Researcher: The target is the pyocin activator protein PrtN from unclassified Planctomycetota: MSSNSEVKSIGIIKDLAELPLGAIISEDALAKIFDRHQVSVKRAVERKELPPSVRLFGEPVWTAGTLIAHLEKRLRVAADEQTKLEKRIGELTA

The starting antibody Fv, numbered sequentially along each chain, is: VH: QVQLVQSGAEVKKPGASVKVSCKASGYTFDEYNIHWVRQAPGQRLEWMGWIRPSNGKTRYSQKFQDRVTITRDTSTTTAYMELSSLRSEDTAVYYCALLGPGDYPNALNIWGQGTMVTVSS VL: DIVMTQSPDSLAVSLGERATINCKSSQSLSDPGLPNDPLAWYQQKPGQPPNLLIYWASTRASGVPDRFSGSGSGTDFTLTISSLQAEDVAVYYCHQYGSIPSTFGGGTKVEIK

Co-folded model of the target and the binder:
Amino acid sequence: MSSNSEVKSIGIIKDLAELPLGAIISEDALAKIFDRHQVSVKRAVERKELPPSVRLFGEPVWTAGTLIAHLEKRLRVAADEQTKLEKRIGELTA
Amino acid sequence: QVQLVQSGAEVKKPGASVKVSCKASGYTFDEYNIHWVRQAPGQRLEWMGWIRPSNGKTRYSQKFQDRVTITRDTSTTTAYMELSSLRSEDTAVYYCALLGPGDYPNALNIWGQGTMVTVSS
Amino acid sequence: DIVMTQSPDSLAVSLGERATINCKSSQSLSDPGLPNDPLAWYQQKPGQPPNLLIYWASTRASGVPDRFSGSGSGTDFTLTISSLQAEDVAVYYCHQYGSIPSTFGGGTKVEIK
């Protein structure tokens, strides 16, 4: 939830947005995009932070659109939780 | 230009093994999985499996899993398919191929010329 | 395994006329996580490897003439050659590549009437 983590996610979203939303992204291709933003795909897989994949020839793949939607949802959830916390703090200090 | 060149035709007896080579050129070898597909005379195409050259990972059709071994040599940019315990019904043309639906360049349609393997008793 | 069934087994069509080839899968190929159904059409001439015509059910591969079109979804798919040319004489195969093993149809031989 750090601002540095949010900046990295925004950068990944911008790179994915250069592709058609239906573009197929392999696990290897995703690793290259994540590496450009100093994010570990291995860690993301371990933490189950990637959206559900689909299979082509038995390989996990995603579309650019699915990845973008997932990352945007995670950013929105983090922003909502911060807003709730700030509101609660404001109520306690009033 | 992207090219897959396969080893020559083979004649084998039942119970033997065959190892077909597939030399890749014109692209970064590690980028794409190499698939193996066979076709018996007058029959449909049959997918056997693939190898990921970057790490050697394989996936096989369950039909062939006990008899097929797919390998690669990154120094020579060559993939190999070995089929053991040959039977007469293994008589077919064996193809290596780059198959990749989706976005460019994953929509590759590159096939080797095929290797005829004849198994006769 | 997903069984791919093509019809007809053979088809004779006059030059310039429409050829229509059907392919049915034993289970739906659709997946909402994919841009379209993972169904391809190949053309194969004697002594040659297959050549990709269509992928994602309806996307024409690079360099393929626009007389070739693919349609359908789920379990029912169609390859159409709008105006048959002499060089279109071949066997045509559908191919699903969503599930392992990926599987091909039995083929449809297209001839000139």
């Amino acid at each position: 939830m750090s601002s540095n983590s949010e900046v990295k996610s925004i950068g990944i979203i911008k790179d994915l947005a250069e592709l058609p939303l239906g573009a197929i992204i392999s696990e290897d291709a995703l690793a290259k995009i994540f590496d450009r933003h100093q994010v570990s795909v291995k860690r993301a897989v371990e933490r189950k932070e990637l959206p559900p994949s689909v299979r082509l020839f038995g390989e996990p793949v995603w579309t650019a659109g699915t990845l973008i939607a997932h990352l945007e949802k995670r950013l929105r959830v983090a922003a909502d939780e911060q807003t709730k916390l700030e509101k609660r703090i404001g109520e306690l200090t009033a | 230009q992207v090219q897959l060149v396969q080893s020559g035709a083979e004649v084998k007896k039942p119970g033997a093994s065959v190892k077909v080579s597939c030399k890749a050129s014109g692209y970064t070898f590690d980028e794409y999985n190499i698939h193996w597909v066979r076709q018996a005379p007058g029959q449909r195409l049959e997918w056997m499996g693939w190898i990921r050259p970057s790490n050697g990972k394989t996936r096989y059709s369950q039909k062939f899993q006990d008899r097929v071994t797919i390998t690669r040599d990154t120094s020579t940019t060559t993939a190999y398919m070995e089929l053991s315990s040959l039977r007469s019904e293994d008589t077919a043309v064996y193809y290596c191929a780059l198959l990749g639906p989706g976005d460019y360049p994953n929509a590759l349609n590159i096939w080797g010329q095929g290797t005829m393997v004849t198994v006769s008793s | 395994d997903i069984v791919m069934t093509q019809s007809p087994d053979s088809l004779a069509v006059s030059l310039g006329e429409r050829a229509t080839i059907n392919c049915k899968s034993s289970q739906s190929l659709s997946d909402p996580g994919l841009p379209n159904d993972p169904l391809a059409w190949y053309q194969q001439k004697p002594g040659q490897p297959p050549n990709l015509l269509i992928y994602w059910a309806s996307t024409r591969a690079s360099g393929v003439p626009d007389r070739f079109s693919g349609s359908g979804s789920g379990t029912d798919f169609t390859l159409t050659i709008s105006s048959l040319q002499a060089e279109d004489v071949a066997v045509y195969y559908c191919h699903q590549y969503g599930s392992i093993p990926s599987t091909f149809g039995g083929g449809t031989k297209v001839e000139i009437k």

Modeller: Every structure and binding outcome here is a computer prediction rather than a measurement.

Researcher: VH Arg52 forms a salt bridge with target Glu59, and VH Pro101 in CDR-H3 rests against target Leu56. What do Arg52Gly and Pro101Thr do together?

Modeller: Predicted binding is weaker, so the starting design remains the parent sequence. The model cannot place the variant reliably. Losing the charge pair or the proline's rigidity could be responsible, but this design cannot separate them.

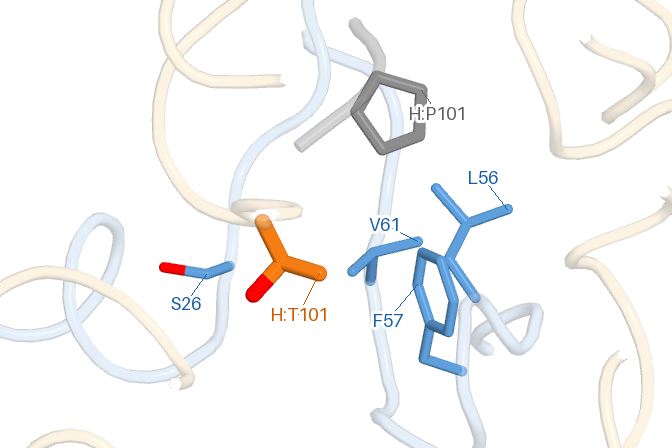
VH Pro101Thr on the parent's pose near target Leu56 and Phe57, with the old side chain gray, the new one orange and target residues blue. These views use one predicted model apiece and draw its polar contacts as dashes; the text follows the consensus of the predictions, so the two can differ.

Researcher: What about VH Pro101Gly alone, removing the ring that meets target Leu56?

Modeller: That is expected to hurt, and it is dropped. No dependable pose emerges. Glycine offers no side chain for packing and may also loosen the loop.

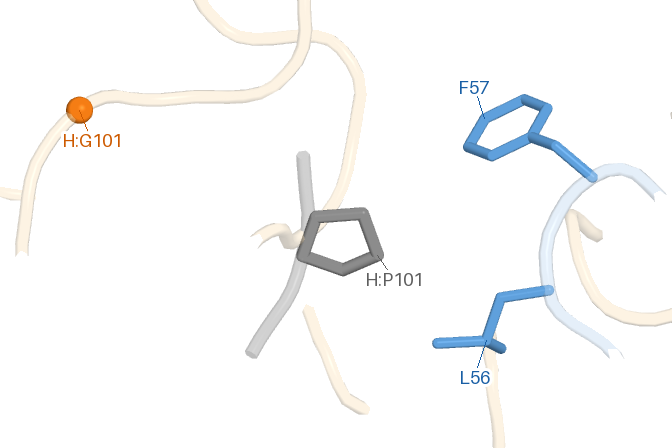
VH Pro101Gly on the parent's pose, beside target Leu56 and Phe57.

Researcher: VL Ser102 in CDR-L3 lies against target Phe57. How does Ser102Asp fare?

Modeller: The design is far less likely to bind, by the model, and is discarded. Its placement is uncertain, but burying a negative charge against a phenyl ring would probably be costly.

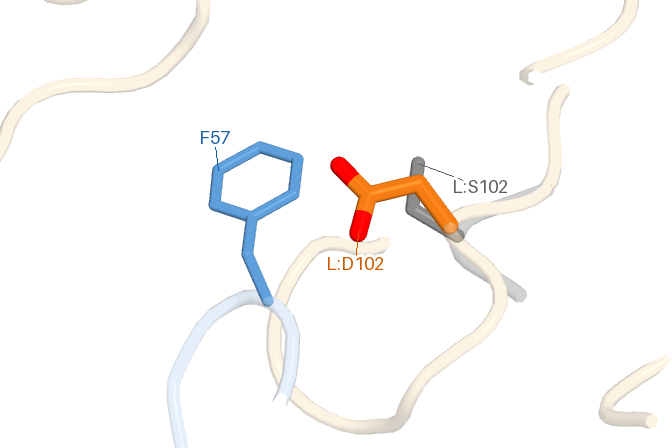
VL Ser102Asp on the parent's pose, next to target Phe57.

Researcher: VH Leu108 has no lasting target contact, while VL Gly98 grazes target residues Arg55 to Gly58. What happens with VH Leu108Lys plus VL Gly98Ala?

Modeller: Predicted binding is about the same, and the parent sequence stays. The lysine makes no steady contact, and the alanine skims the same stretch. VL Pro38 gains packing against target Leu56, without evident net benefit.

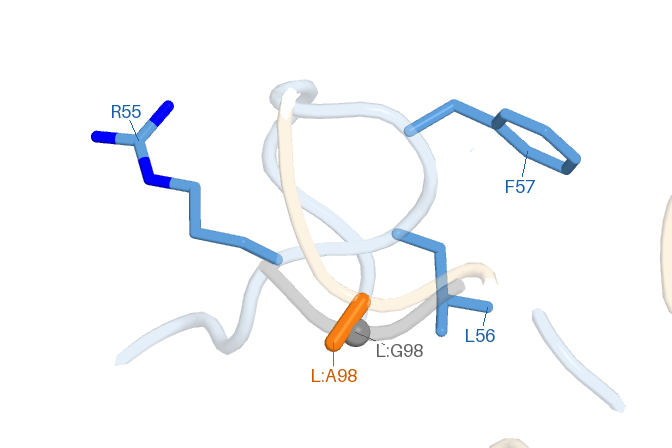
VL Gly98Ala beside target Arg55, Leu56 and Phe57.

Researcher: VH Gly102 in CDR-H3 just brushes target Ile24. What does Gly102Asp do?

Modeller: It underperforms in silico and is not kept. With no trustworthy pose, I can only infer that a charged side chain suits the nonpolar isoleucine poorly, or that the loop needs glycine's flexibility.

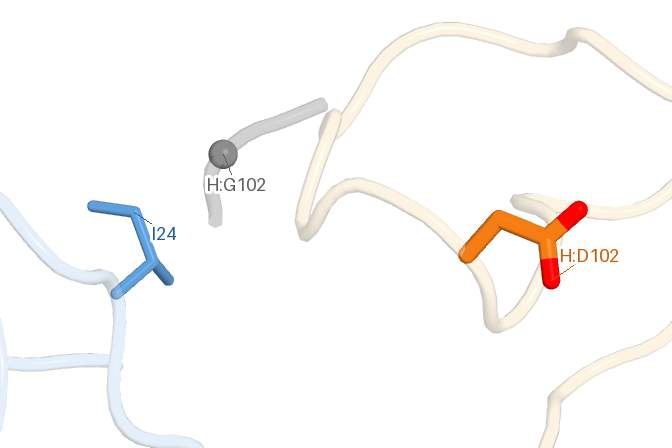
VH Gly102Asp on the parent's pose, near target Ile24.

Researcher: VL Tyr97 in CDR-L3 packs against target Leu56 and Phe57, and shares a backbone hydrogen bond with the latter. And Tyr97His?

Modeller: The mutation is predicted to impair binding, so tyrosine stays. The new contacts are uncertain, but histidine's smaller, more polar ring probably covers those hydrophobic residues less well.

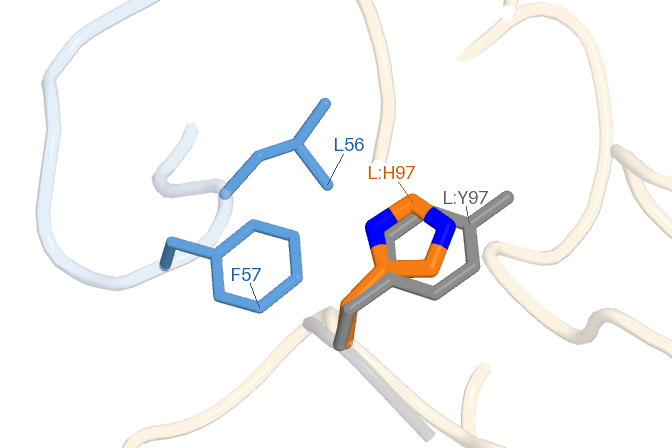
VL Tyr97His with target Leu56 and Phe57.

Researcher: Returning to VH Pro101 and its contact with target Leu56, what about Pro101Leu?

Modeller: It performs comparably in silico, leaving the parent sequence in place. Leucine gives up that contact and only grazes target Phe57. The contacts do not explain why it is tolerated, though its nonpolar bulk may supply something glycine lacks.

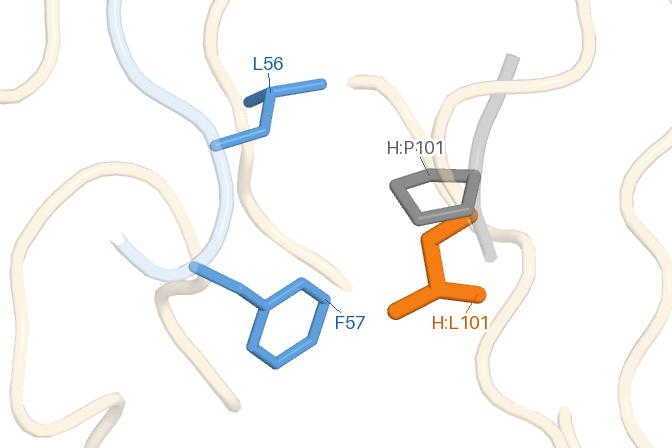
VH Pro101Leu near target Leu56 and Phe57.

Researcher: Suppose VH Pro101Tyr comes with VH Asp103Phe. The proline meets target Leu56, and the aspartate lightly touches target Ile24.

Modeller: Predicted binding is stronger, and this becomes the parent sequence. VH Tyr101 packs against target Phe57, VH Phe103 covers target Ile24 and Leu56, and VH Tyr104 now reaches target Ile25. Two hydrogen bonds disappear, from VH Asn33 to target Glu59 and from VL Tyr97 to target Phe57. Broader hydrophobic coverage probably outweighs those losses, though neither mutation can take the credit alone.

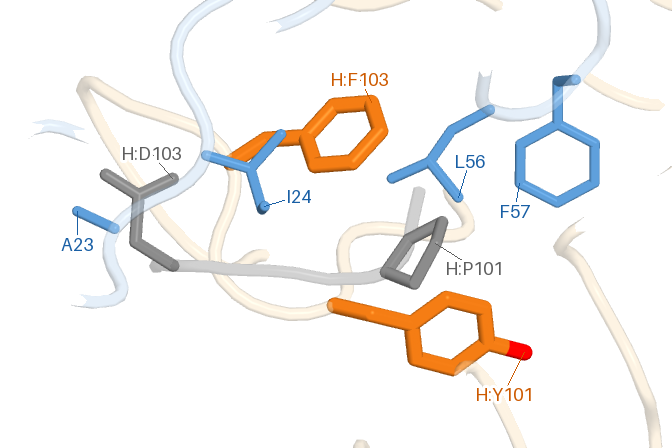
VH Pro101Tyr and Asp103Phe with target Ala23, Ile24, Leu56 and Phe57.

Researcher: VL Pro35 in CDR-L1 sits against target Gly22 and Ile24. What follows from Pro35Leu?

Modeller: Predicted binding is much weaker, so proline is retained. The model finds no convincing arrangement. Leucine is also nonpolar, which suggests that proline's compact shape or its hold on the backbone matters here.

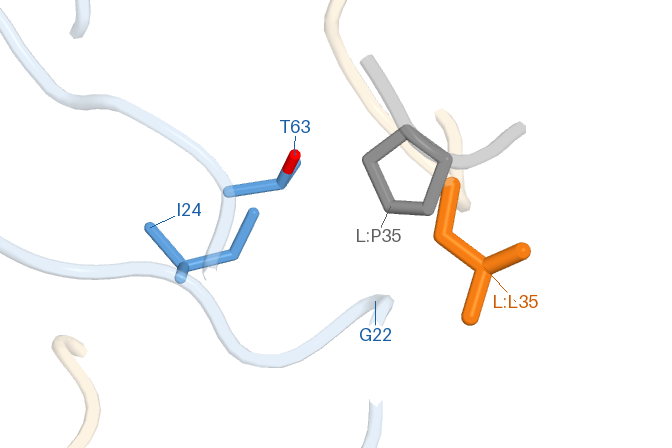
VL Pro35Leu near target Gly22, Ile24 and Thr63.

Researcher: What about VH Leu108Ile with VL Gly98Ser? The leucine still lacks a steady contact, and the glycine skims target Arg55 and Leu56.

Modeller: The pair is expected to help, and both are carried forward. Isoleucine makes no steady contact either, while serine lightly touches target Arg55 to Gly58. VL Tyr97 regains its backbone hydrogen bond with target Phe57 and VL Pro38 meets target Leu56, although VH Arg52 loses a salt bridge to target Asp28. The benefit may be indirect, through better seating of the loops, and cannot be assigned to either mutation.

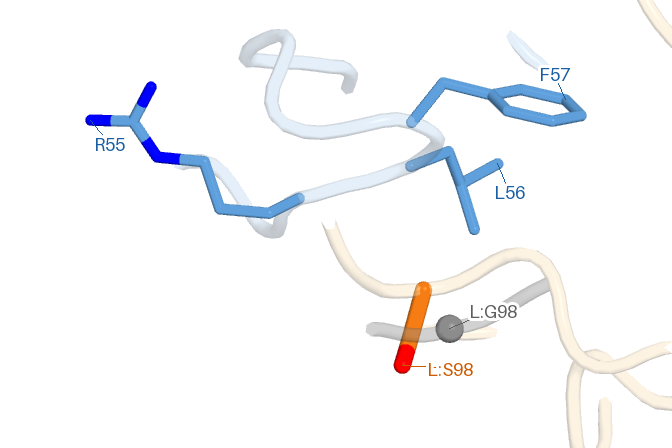
VL Gly98Ser alongside target Arg55, Leu56 and Phe57.

Researcher: VH Phe103 covers target Ile24 and Leu56. What does adding a hydroxyl through Phe103Tyr do?

Modeller: This design outperforms the parent sequence in silico and replaces it. The ring keeps both contacts, and VL Ser98 gains a backbone hydrogen bond with target Phe57. The hydroxyl has no evident target partner, so it may act by subtly adjusting the fit.

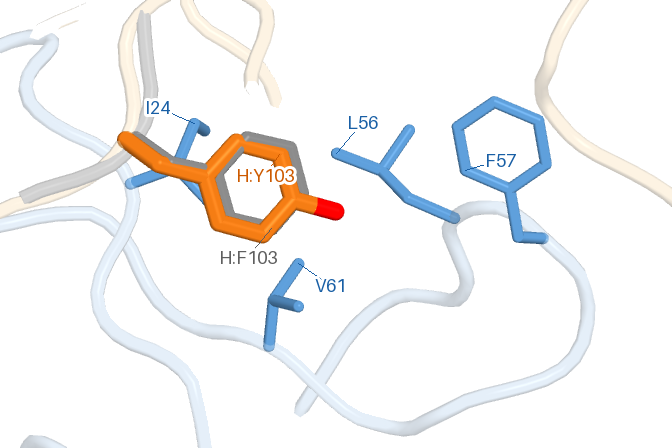
VH Phe103Tyr among target Ile24, Leu56, Phe57 and Val61.

Researcher: VH Tyr104 contacts target Leu19, Ile25, Ala29 and Ile33, with a backbone hydrogen bond to target Ile24. How does Tyr104Asn compare?

Modeller: It is predicted to impair binding severely and is rejected. Asparagine holds no steady contact, probably being too short and polar for this hydrophobic patch. New salt bridges from VH Lys57 and VH Arg59 to target Glu59 do not compensate.

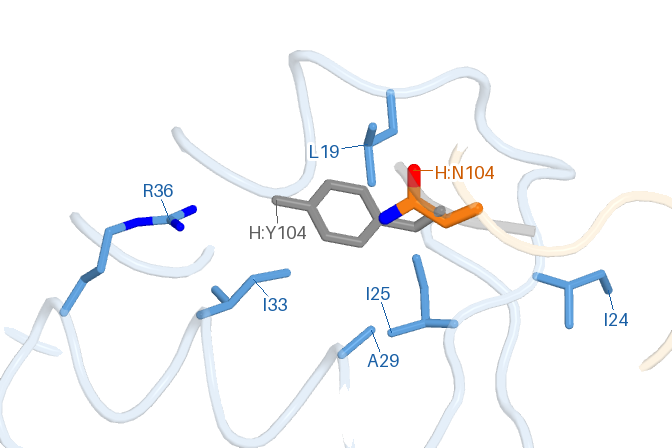
VH Tyr104Asn with target Leu19, Ile24, Ile25, Ala29 and Ile33.

Researcher: VH Leu99 in CDR-H3 touches target Phe57. What about Leu99Val?

Modeller: By the model, binding becomes far less likely, so leucine stays. Valine still touches target Phe57, and VH Ile108 joins it, but VH Trp50 and VH Tyr101 stop packing there, and VH Tyr103 loses target Ile24. The shorter, beta-branched side chain seems to disturb the surrounding aromatic packing.

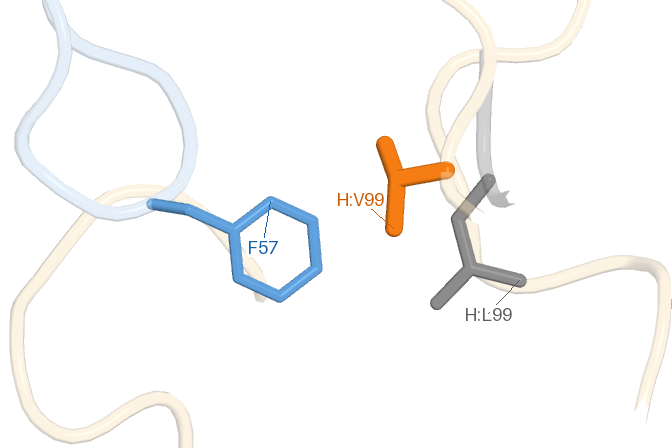
VH Leu99Val beside target Phe57.

Researcher: VH Tyr103 lies on target Ile24 and Leu56, and VH Tyr104 on the patch around target Ile25. What do Tyr103Asp and Tyr104Pro give?

Modeller: Much weaker predicted binding, and neither is kept. Aspartate contacts target Pro20 and Ala23 instead, proline has no stable partner, and VH Gly102 loses its backbone hydrogen bond to target Ile24. Removing both rings probably strips away much of the loop's hydrophobic grip.

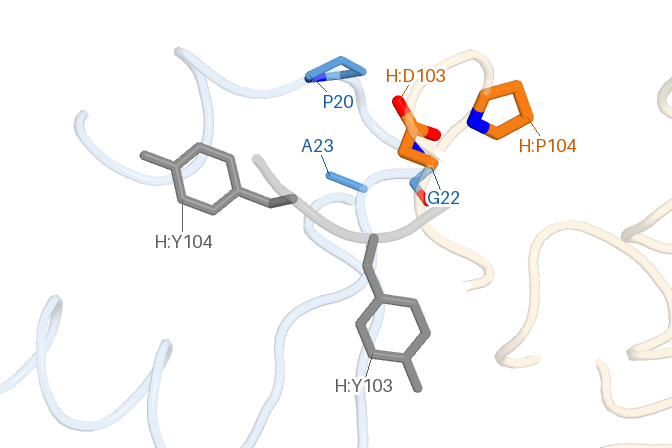
VH Tyr103Asp and Tyr104Pro near target Pro20, Gly22 and Ala23, with the parent laid onto the new pose.

Researcher: VH Trp50 in CDR-H2 packs against target Phe57 and Glu59 and hydrogen-bonds to the former's backbone. What if Trp50Tyr accompanies VH Tyr104Met, at the patch around target Ile25?

Modeller: The design underperforms by a wide margin in silico and is set aside. VH Tyr50 contacts and hydrogen-bonds to target Glu59 but leaves target Phe57. VH Met104 only brushes target Pro20, Gly22 and Ala23, and VH Tyr103 loses both packing partners. Methionine may be a poor substitute for a broad ring, though either mutation could be responsible.

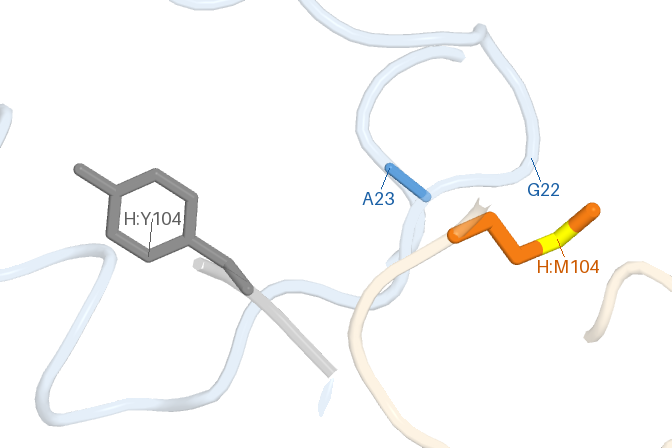
VH Tyr104Met near target Gly22 and Ala23, with the parent laid onto the new pose.

Researcher: VH Arg52 touches target Asp28 and pairs with target Glu59, while VL Asp31 rests on target Val54. How about VH Arg52Phe plus VL Asp31Asn?

Modeller: Together they are expected to hurt, so the parent sequence stands. Asparagine keeps its contact, while phenylalanine lies against target Asp28 and Lys32. The lost salt bridge is a plausible cause, despite a new one from VH Lys57 to target Asp28. VH Arg59 also approaches the like-charged target Arg55, and neither mutation is isolated.

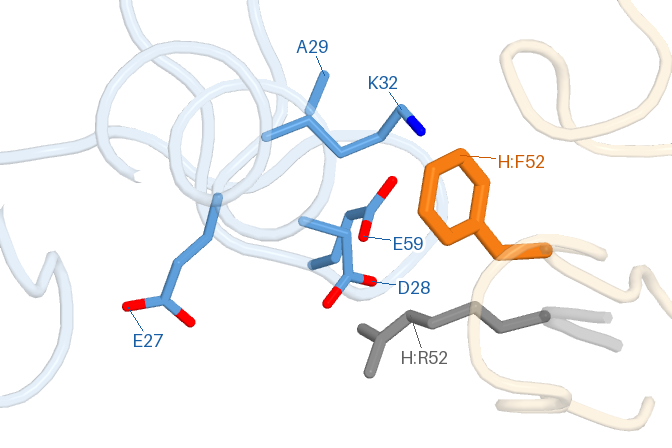
VH Arg52Phe with target Asp28, Lys32 and Glu59.

Researcher: What about VH Tyr104Pro with VL Ser102Gly? The tyrosine covers the patch around target Ile25, and the serine meets target Phe57.

Modeller: Predicted binding falls sharply, and both are dropped. The pose shifts, proline makes no lasting contact, and glycine scarcely reaches target Phe57. Losing the tyrosine could be enough, judging from VH Tyr104Asn, but the glycine may contribute.

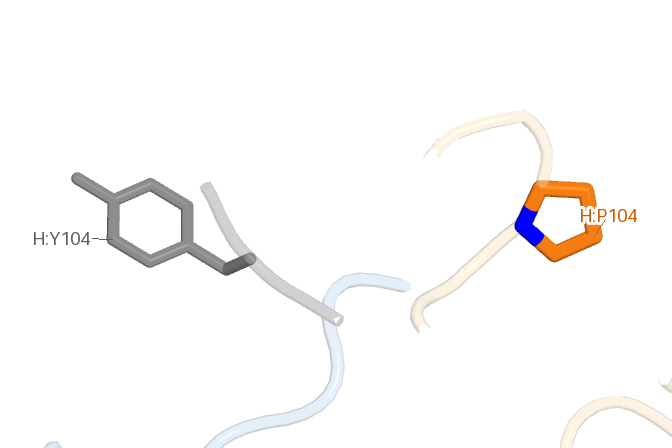
VH Tyr104Pro, with the parent laid onto the new pose.

Researcher: With VH Tyr103 on target Ile24 and Leu56, and VL Ser102 on target Phe57, what do VH Tyr103Leu and VL Ser102Met do?

Modeller: They are expected to hurt greatly and are not adopted. Leucine keeps target Ile24 but trades Leu56 for Phe57, which methionine also touches. VH Trp47 and VH Trp50 lose their packing on that ring, suggesting that one or both new side chains crowd them out.

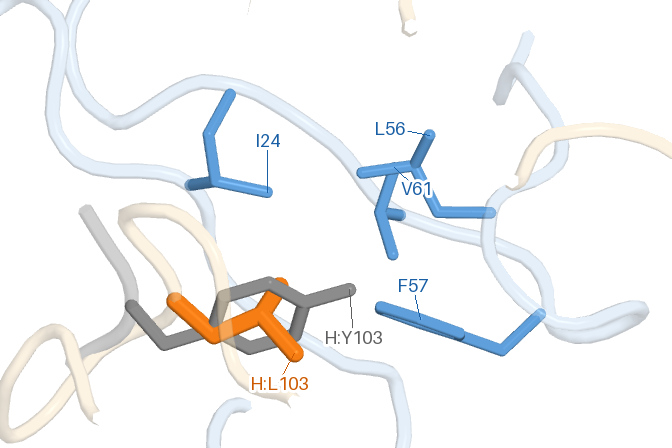
VH Tyr103Leu among target Ile24, Leu56, Phe57 and Val61.

Researcher: Which design is best overall?

Modeller: The one carrying VH Pro101Tyr, Asp103Tyr and Leu108Ile with VL Gly98Ser. Its predicted binding is far stronger than the starting design's, and its modelled interface is moderately confident. Its sequence is: VH: QVQLVQSGAEVKKPGASVKVSCKASGYTFDEYNIHWVRQAPGQRLEWMGWIRPSNGKTRYSQKFQDRVTITRDTSTTTAYMELSSLRSEDTAVYYCALLGYGYYPNAINIWGQGTMVTVSS VL: DIVMTQSPDSLAVSLGERATINCKSSQSLSDPGLPNDPLAWYQQKPGQPPNLLIYWASTRASGVPDRFSGSGSGTDFTLTISSLQAEDVAVYYCHQYSSIPSTFGGGTKVEIK

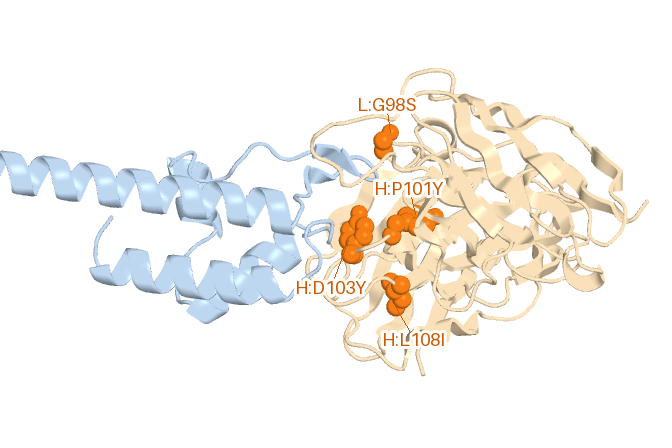
The whole final complex, with the target pale blue, the binder pale orange and side chains that differ from the start as orange spheres.

Researcher: What does this target want from a binder?

Modeller: The predictions favor a snug, uncharged pocket around target Phe57, lined by VH His35, Trp47, Trp50, Leu99 and Tyr101 and by VL His95, Tyr97, Ile100 and Ser102. They also favor aromatic cover for the neighboring hydrophobic surfaces: VH Tyr103 over target Ile24 and Leu56, and VH Tyr104 over target Leu19, Ile25, Ala29 and Ile33.

Backbone hydrogen bonds to target Ile24 and Phe57 appear to align that packing, with glycine preferred at VH 102 and proline at VL 35. The acidic target residues Asp28 and Glu59 suit positive or polar partners such as VH Arg52, Asn33 and Ser54.

The predictions argue against placing negative charge beside target Phe57 or Ile24, putting glycine at VH 101, shortening VH Leu99, or exchanging the interface tyrosines for smaller side chains, even when new salt bridges form elsewhere.